User: The target is a metal dependent phosphohydrolase from Ilyobacter.

Target sequence: MYINSNYREENRLTGLLSPSEIIGIFQKDYIENLGREKVKRYLLENLLMKLHAVDSSEALFHLKMVGEVSALLSRKYGFSEYKINKIEFFAKIHDLGKIGIPGKILNKPGKLTADEFEVVKEHTEIGYHLISKFGFSKMGENIIRYHHEKWNGKGYRGLVEREIPIEARIVSIADVYDALRMKRTYKEPFTHETAVEIIKEGRGEDFDPELVDIFLKCHQEIKVMYNTKFN

Starting nanobody: QGQLVESGGGLVQPGGSLRLSCADAGSYDDLYIMGWYRQAPGKERELVARIFRKGRTNYADFVKGRFTISRDNAKSTLYLQMNSLKPEDTAMYYCAKDVLEPDRGIQDYWGQGTRVTVSA

Predicted structure:
Amino acid sequence: MYINSNYREENRLTGLLSPSEIIGIFQKDYIENLGREKVKRYLLENLLMKLHAVDSSEALFHLKMVGEVSALLSRKYGFSEYKINKIEFFAKIHDLGKIGIPGKILNKPGKLTADEFEVVKEHTEIGYHLISKFGFSKMGENIIRYHHEKWNGKGYRGLVEREIPIEARIVSIADVYDALRMKRTYKEPFTHETAVEIIKEGRGEDFDPELVDIFLKCHQEIKVMYNTKFN
Amino acid sequence: QGQLVESGGGLVQPGGSLRLSCADAGSYDDLYIMGWYRQAPGKERELVARIFRKGRTNYADFVKGRFTISRDNAKSTLYLQMNSLKPEDTAMYYCAKDVLEPDRGIQDYWGQGTRVTVSA
């Protein structure tokens, strides 16, 4: 028994809703009557339920780490603490739109077909539309919509270089670093040193060269973050 | 899986050479690492060599200096040049590709393998 992308299972009684149900609920009086912190918690809980990793604590750990690495990079970039806190939260839920992607596609073993990949790419637009209904900041919307853009324009929407909002360029680096450090079923995760080299190799192609340079100046702090389970 | 096709294995005398090839028919990759692994009878599969997107390479300690991994991007083909072969190099050799899919994590693709036998 498990939660699928397109419906609620009655036996779960978890409150997990389809993307359409979530949008409908949050467009109604729920948005007007809920405090922003309750909405944020609800969004995170629904994303975690959708990801339905066998180990929910590991999924939460990696979402938190993407947030924390993004916050560190944002601080080194020079953002105010107010903006850093926003970036941290939305980096944690950057994949919110996966709530609207069929689990059969998202969790498919093996390579996706071109059509299946186009469906998966929609999570950025789905997440963007969901967040825009709650009236959060433009910065949060940009993170969710554009975190798969590449500096060289080969990303999901084809934005190039400074057309990509800076907050999305930051989260892109954090997301890739975290993915490289994740446990793998049949192989050891990449070491910190290998992950750093992979990000360095993407400088000026996948990633904003200025942000890669910031990452390289502080990568040891990031290594230390991953040496502790929770902060 | 099924997009990786190895060839070039065979029977060789000690001290001989073989060149393994792996055709990568896949067209979808945001970030990938390719490599060769081997498995001798009764042993676990082990890394032999890997090559990263920009050409950086790693070798297992036991093959350093004797084997060379390389890639021809125009042909989408991975190679393993194996020189100074020893009987203990006898194994099934597998091509593998690691694809980083940010939406689904790292995905592993394996070939069916090609046999290398170094006769005593």
């Amino acid at each position: 028994m498990y939660i699928n992308s397109n419906y609620r299972e009655e036996n779960r009684l978890t409150g997990l809703l389809s993307p359409s149900e979530i949008i409908g609920i949050f467009q109604k009086d729920y948005i007007e009557n809920l405090g922003r912190e309750k909405v944020k918690r609800y969004l995170l809980e629904n994303l975690l339920m959708k990801l339905h990793a066998v180990d929910s604590s590991e999924a939460l750990f990696h979402l938190k780490m993407v947030g924390e690495v993004s916050a560190l990079l944002s601080r080194k970039y020079g953002f105010s603490e107010y903006k850093i806190n926003k970036i941290e939260f939305f980096a944690k839920i950057h994949d919110l739109g996966k709530i609207g992607i069929p689990g059969k596609i998202l969790n498919k073993p093996g390579k996706l077909t071109a059509d299946e990949f186009e469906v998966v790419k929609e999570h950025t637009e789905i997440g963007y539309h969901l967040i825009s209904k709650f009236g959060f900041s433009k910065m949060g919307e940009n993170i969710i919509r554009y975190h798969h853009e590449k500096w060289n324009g080969k990303g999901y929407r084809g934005l190039v270089e400074r057309e990509i909002p800076i907050e999305a360029r930051i989260v892109s680096i954090a997301d890739v670093y975290d993915a490289l450090r994740m446990k793998r079923t049949y192989k050891e995760p990449f070491t910190h040193e290998t992950a750093v080299e992979i990000i360095k190799e993407g400088r000026g192609e996948d990633f904003d060269p200025e942000l890669v340079d910031i990452f390289l100046k502080c990568h040891q702090e990031i290594k230390v973050m991953y040496n502790t389970k929770f902060n | 899986q099924g997009q990786l096709v190895e060839s070039g294995g065979g029977l060789v005398q000690p001290g001989g050479s073989l060149r393994l090839s792996c055709a990568d028919a896949g067209s979808y990759d945001d970030l990938y690492i390719m490599g060769w692994y081997r498995q001798a009878p009764g042993k676990e599969r082990e890394l032999v060599a890997r090559i990263f997107r920009k050409g950086r390479t790693n070798y297992a300690d036991f093959v350093k200096g004797r084997f060379t991994i390389s890639r021809d991007n125009a042909k989408s083909t991975l190679y393993l040049q194996m020189n100074s072969l020893k009987p203990e190099d006898t194994a099934m050799y597998y091509c593998a590709k690691d694809v980083l899919e940010p939406d689904r994590g790292i995905q592993d693709y394996w070939g069916q393998g090609t046999r290398v036998t170094v006769s005593a």

Expert: All structures and outcomes here are computed predictions, untested by experiment.

User: Would Y28I+D98V be expected to raise or lower binding to the target?

Expert: Lower it, most likely. In the binder's CDR1, Y28 rests against target K111, while I28 has no steady partner. In CDR3, D98 forms salt bridges with target R184 and K187, which valine exchanges for contact with F190. Either mutation could be responsible, and the starting design remains the baseline.

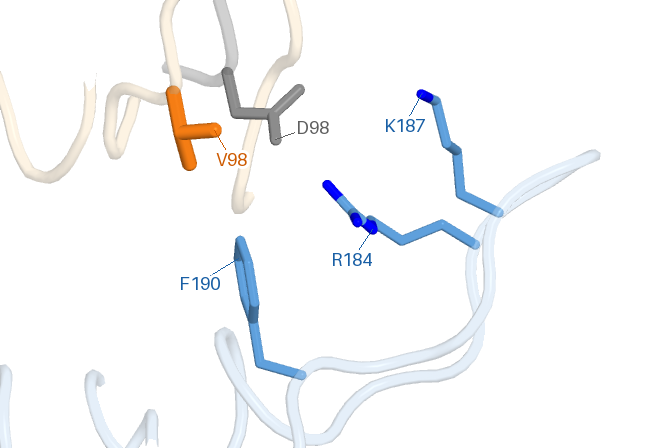
D98V near target R184, K187 and F190, with the old side chain gray, the new one orange and target residues blue. Dashes in these pictures mark polar contacts in a single prediction; a bond that most other predictions lack is treated as absent in the text.

User: Before I order I33V+R56S, does it hurt binding?

Expert: No, it is predicted to help. CDR1 position 33 shifts from target F190 to I198. In CDR2, serine replaces arginine's salt bridge to target E201 with hydrogen bonds to E197 and E201. Binder R53 and K54 gain backbone hydrogen bonds to E201, although Y28 leaves target K111. Smaller side chains may let CDR2 settle against this helix, but neither mutation can be credited alone. This variant becomes the baseline.

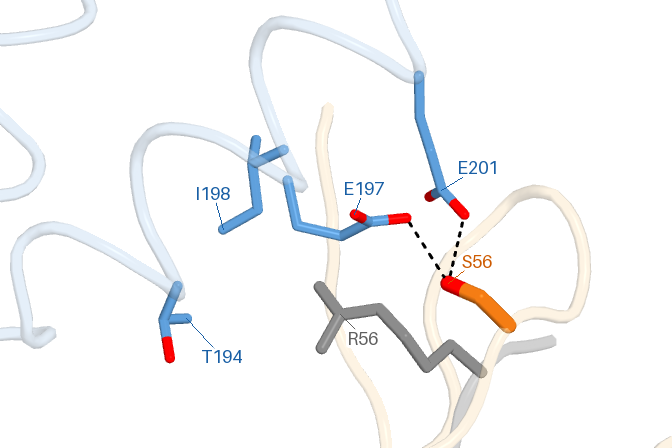
R56S beside target T194, E197, I198 and E201.

User: Is binding worse or better with R104D?

Expert: Worse, in the prediction. R104 in CDR3 hydrogen bonds to the backbone of target K108 and G110 and lies against L112. Aspartate keeps none of this, probably because it is short and cannot donate hydrogen bonds to backbone carbonyls. Neighboring binder D103 also loses its bond to target H123. R104 stays.

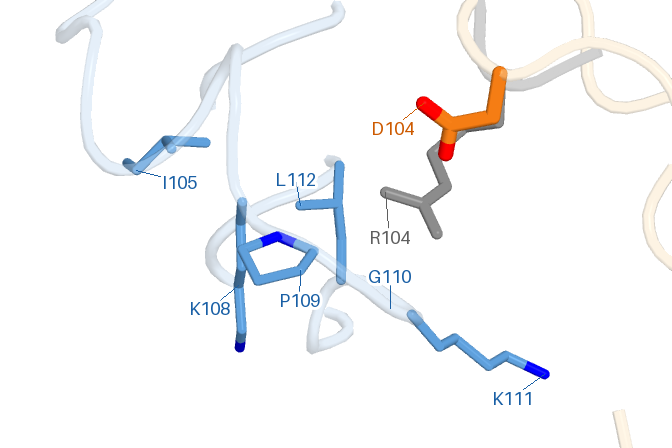
R104D beside target K108, G110 and L112.

User: Relative to the baseline, would D98T raise or lower binding?

Expert: Neither; predicted binding is about the same. Threonine keeps this CDR3 position against target F190 but gives up the salt bridges to R184 and K187, so these appear dispensable. Elsewhere, binder Y32 meets target V176 and I198, as binder L31 and V33 leave I198. The baseline keeps D98.

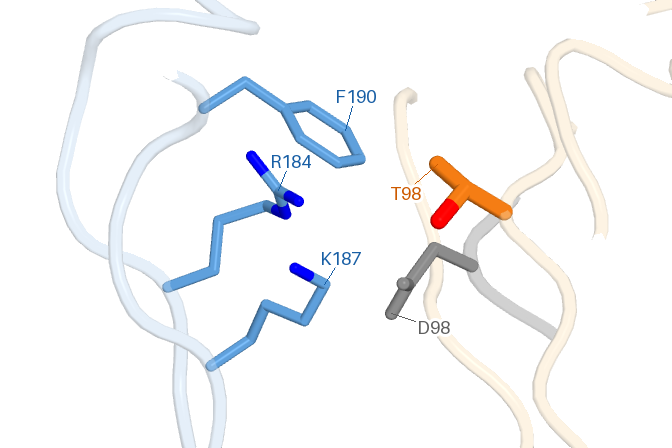
D98T among target R184, K187 and F190.

User: Before F52W goes on the order sheet, does it hurt binding?

Expert: Yes, predicted binding suffers badly. F52 in CDR2 lies across target T194, E197, I198 and E201. Tryptophan may be too bulky for that helix face, but the variant cannot be placed reliably on the target, so there are no new contacts to support the idea. F52 stays.

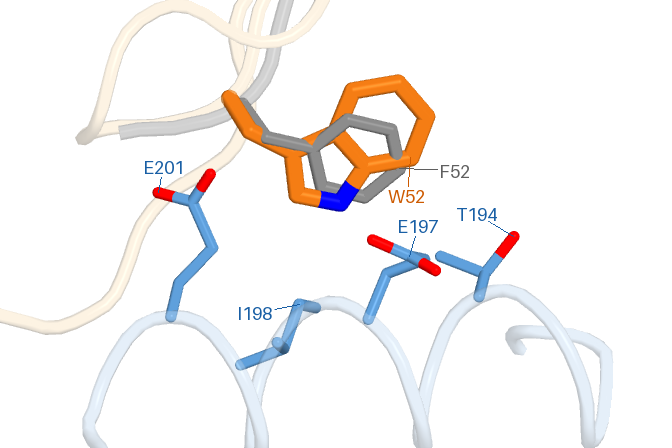
F52W with target T194, E197, I198 and E201.

User: Is binding worse or better with F52Y?

Expert: It is expected to be worse. Tyrosine touches the same target residues as phenylalanine, while binder D108 loses contact with target K187. The added hydroxyl may be awkward to accommodate, though the contacts offer no clear explanation. The baseline is unchanged.

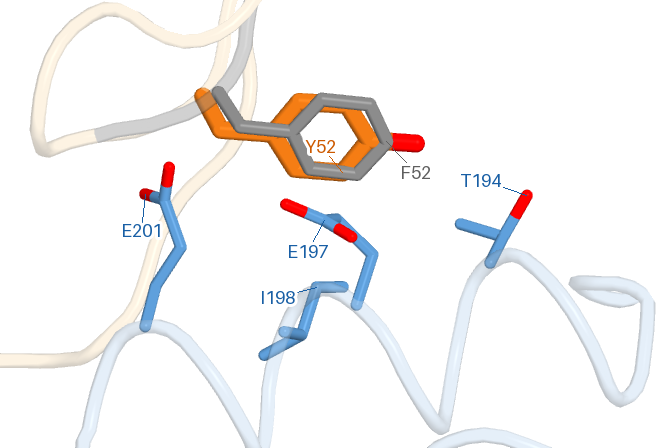
F52Y against target T194, E197, I198 and E201.

User: Would D103L+I106D be expected to raise or lower binding?

Expert: Lower it, most likely. Both sit in CDR3. D103, despite lying near the target's acidic D95, makes a salt bridge with target K98 and hydrogen bonds to H123, H148 and Y156. Leucine fills the site without those polar bonds. Binder I106 rests on target L180, R184 and F190, whereas aspartate only grazes the surface. Each mutation plausibly mismatches its surroundings, but their effects cannot be separated. Neither is kept.

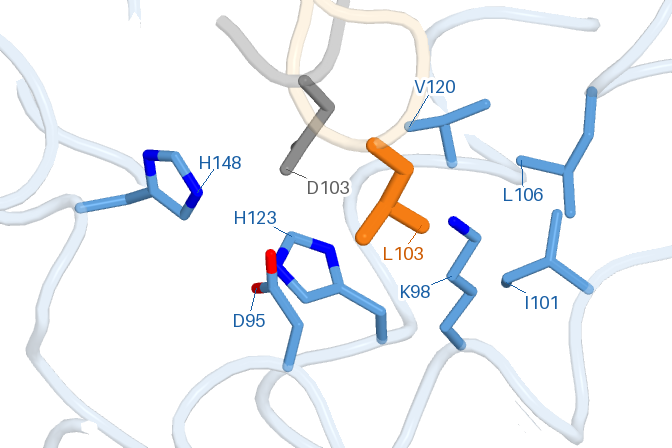
D103L among target D95, K98, V120, H123 and H148.

User: Before I order I106V, does it hurt binding?

Expert: No, modelled binding improves. Valine preserves this CDR3 position's contacts with target L180, R184 and F190. A smaller hydrophobic side chain may fit the largely nonpolar patch more comfortably, but the unchanged contacts do not explain the gain. I106V joins the baseline.

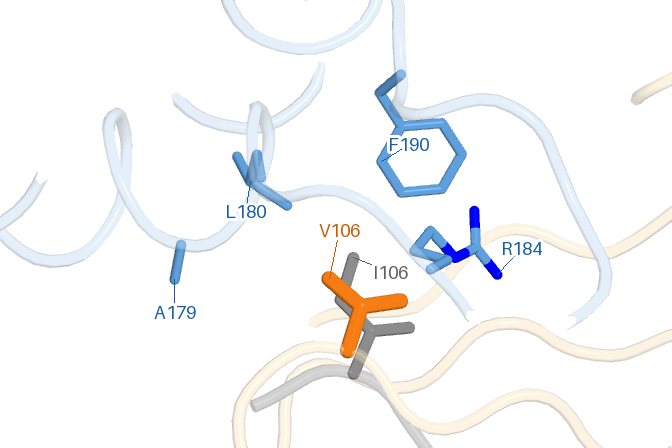
I106V beside target A179, L180, R184 and F190.

User: Is binding worse or better with P102D?

Expert: Worse, by prediction. P102 in CDR3 leans on target Y156. Aspartate touches both Y156 and H148, and binder D30 gains a salt bridge to target K150, but binder D103 loses its own to target K98. Proline's rigidity may help hold D103 in place. P102 stays.

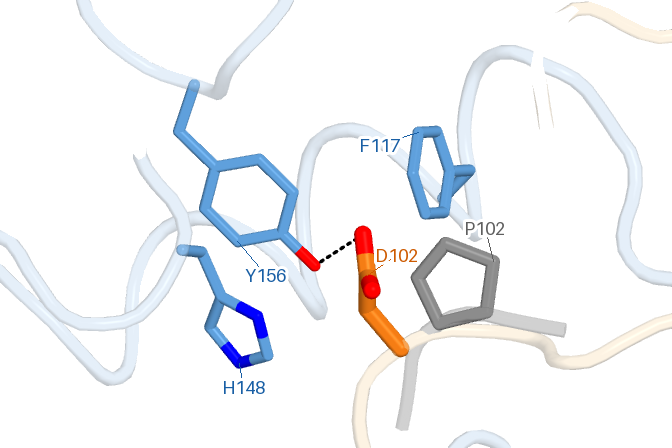
P102D near target F117, H148 and Y156.

User: Relative to the baseline, would D29I+D98I raise or lower binding?

Expert: It is predicted to lower it sharply. D29 in CDR1 only brushes target K150, and I29 has no lasting contact. Binder I98 retains target F190 but loses the salt bridges to R184 and K187. Binder Y37 also loses its hydrogen bond to K187, and binder L31 leaves target D206 and F207. Since threonine is tolerated at 98, lost charge alone seems insufficient. A wholly nonpolar residue there may be unsuitable, or D29I may disturb CDR1. Neither is kept.

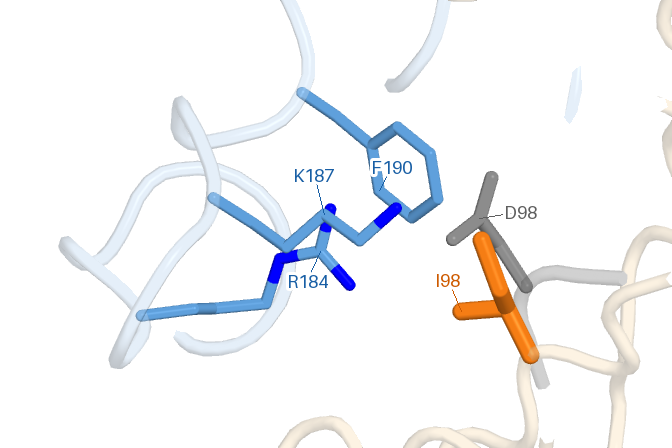
D98I among target R184, K187 and F190.

User: Before I add F52R to the order, does it hurt binding?

Expert: Yes, binding is expected to suffer. Arginine gains a salt bridge to target E201 but loses T194. Binder R53 loses its backbone hydrogen bond to E201, and V33 moves from target I198 to F190. Matching the helix's charge apparently cannot replace the fit of the phenyl ring. F52 stays.

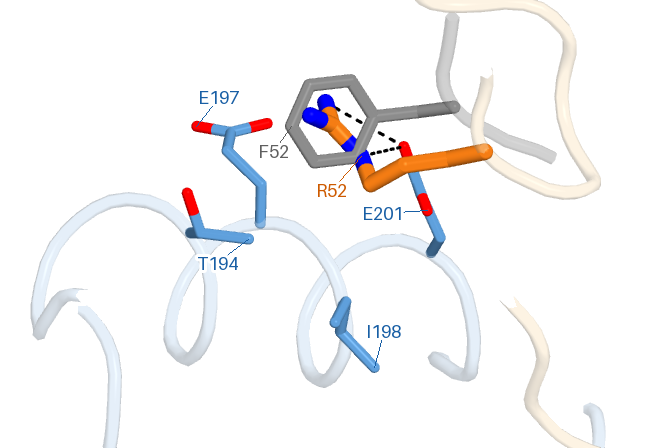
F52R against target T194, E197, I198 and E201.

User: Is binding worse or better with D30G?

Expert: Better, according to the prediction. This CDR1 position only skims target K150 with either residue, so contacts do not account for the change. Glycine might let the loop adopt a more relaxed shape. D30G joins the baseline.

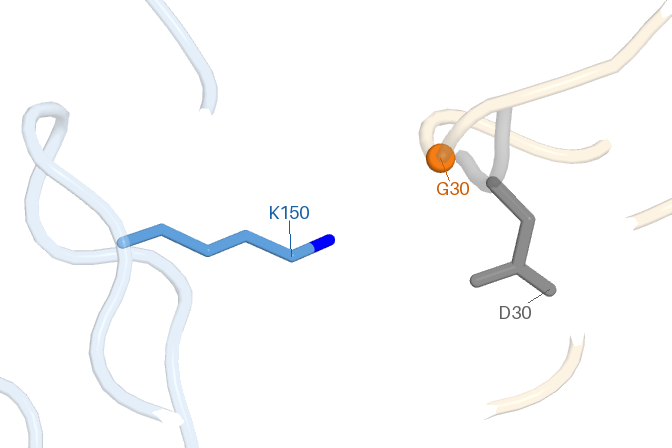
D30G near target K150.

User: Would D98S be expected to raise or lower binding?

Expert: Neither; it is expected to leave binding about level. Serine trades the salt bridges with target R184 and K187 for a hydrogen bond to K187 and still touches F190. Binder D108 also gains contact with target R184. Together with D98T, this suggests a small polar residue suffices here. The baseline keeps D98.

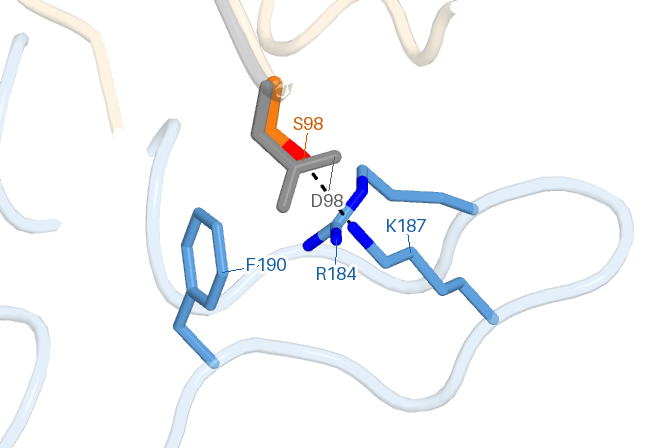
D98S among target R184, K187 and F190.

User: Before I order F52Q+R104Y, does it hurt binding?

Expert: Yes, computed binding drops. In CDR2, glutamine hydrogen bonds to target E201 but gives up T194, E197 and I198, while binder R53, K54 and S56 lose hydrogen bonds to that helix. In CDR3, tyrosine touches target L112 and V120 without arginine's bonds to the K108 and G110 backbone. Either loss could matter, and neither mutation is kept.

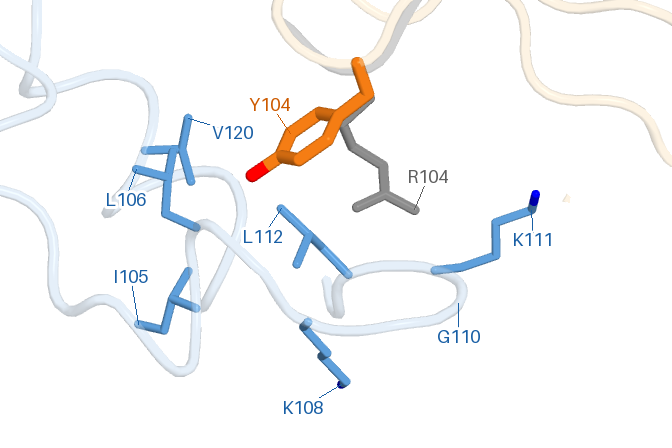
R104Y near target K108, G110, L112 and V120.

User: Which design is best overall, and what does this target want from a binder?

Expert: The best carries D30G+I33V+R56S+I106V. It is predicted to bind far better than the start, with a confidently modelled interface.

Final sequence: QGQLVESGGGLVQPGGSLRLSCADAGSYDGLYVMGWYRQAPGKERELVARIFRKGSTNYADFVKGRFTISRDNAKSTLYLQMNSLKPEDTAMYYCAKDVLEPDRGVQDYWGQGTRVTVSA

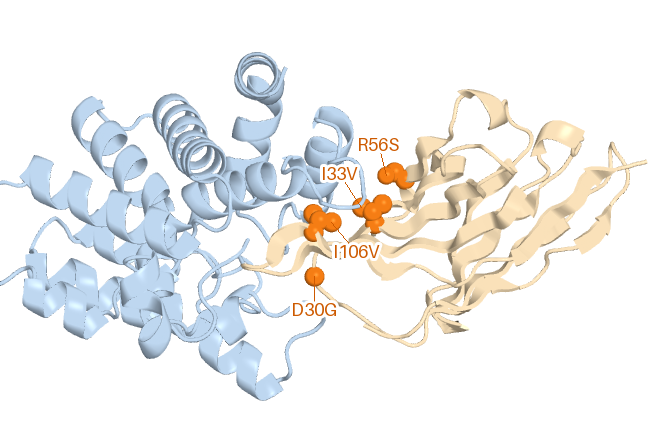
The whole final complex, with the target pale blue, the binder pale orange and side chains that differ from the start as orange spheres.

In CDR2, the predictions favor phenylalanine at 52 against the target helix spanning T194 to E201, with binder R53 and K54 pairing with the acidic patch at target E205 and D206. The binder's smaller V33 and S56 are favored as a pair, and glycine is preferred to aspartate at 30.

In CDR3, they favor proline at 102, aspartate at 103 for the polar site around target K98 and H123, and arginine at 104 to reach the target's loop backbone. Binder position 106 suits a compact hydrophobic valine, while 98 accepts aspartate, serine or threonine.

They argue against tryptophan, tyrosine or arginine at binder position 52 and aspartate at 102 or 104. Nonpolar residues at 98 or 103, aspartate at 106, glutamine at 52 and tyrosine at 104 also look unfavorable, though that evidence comes only from paired mutations.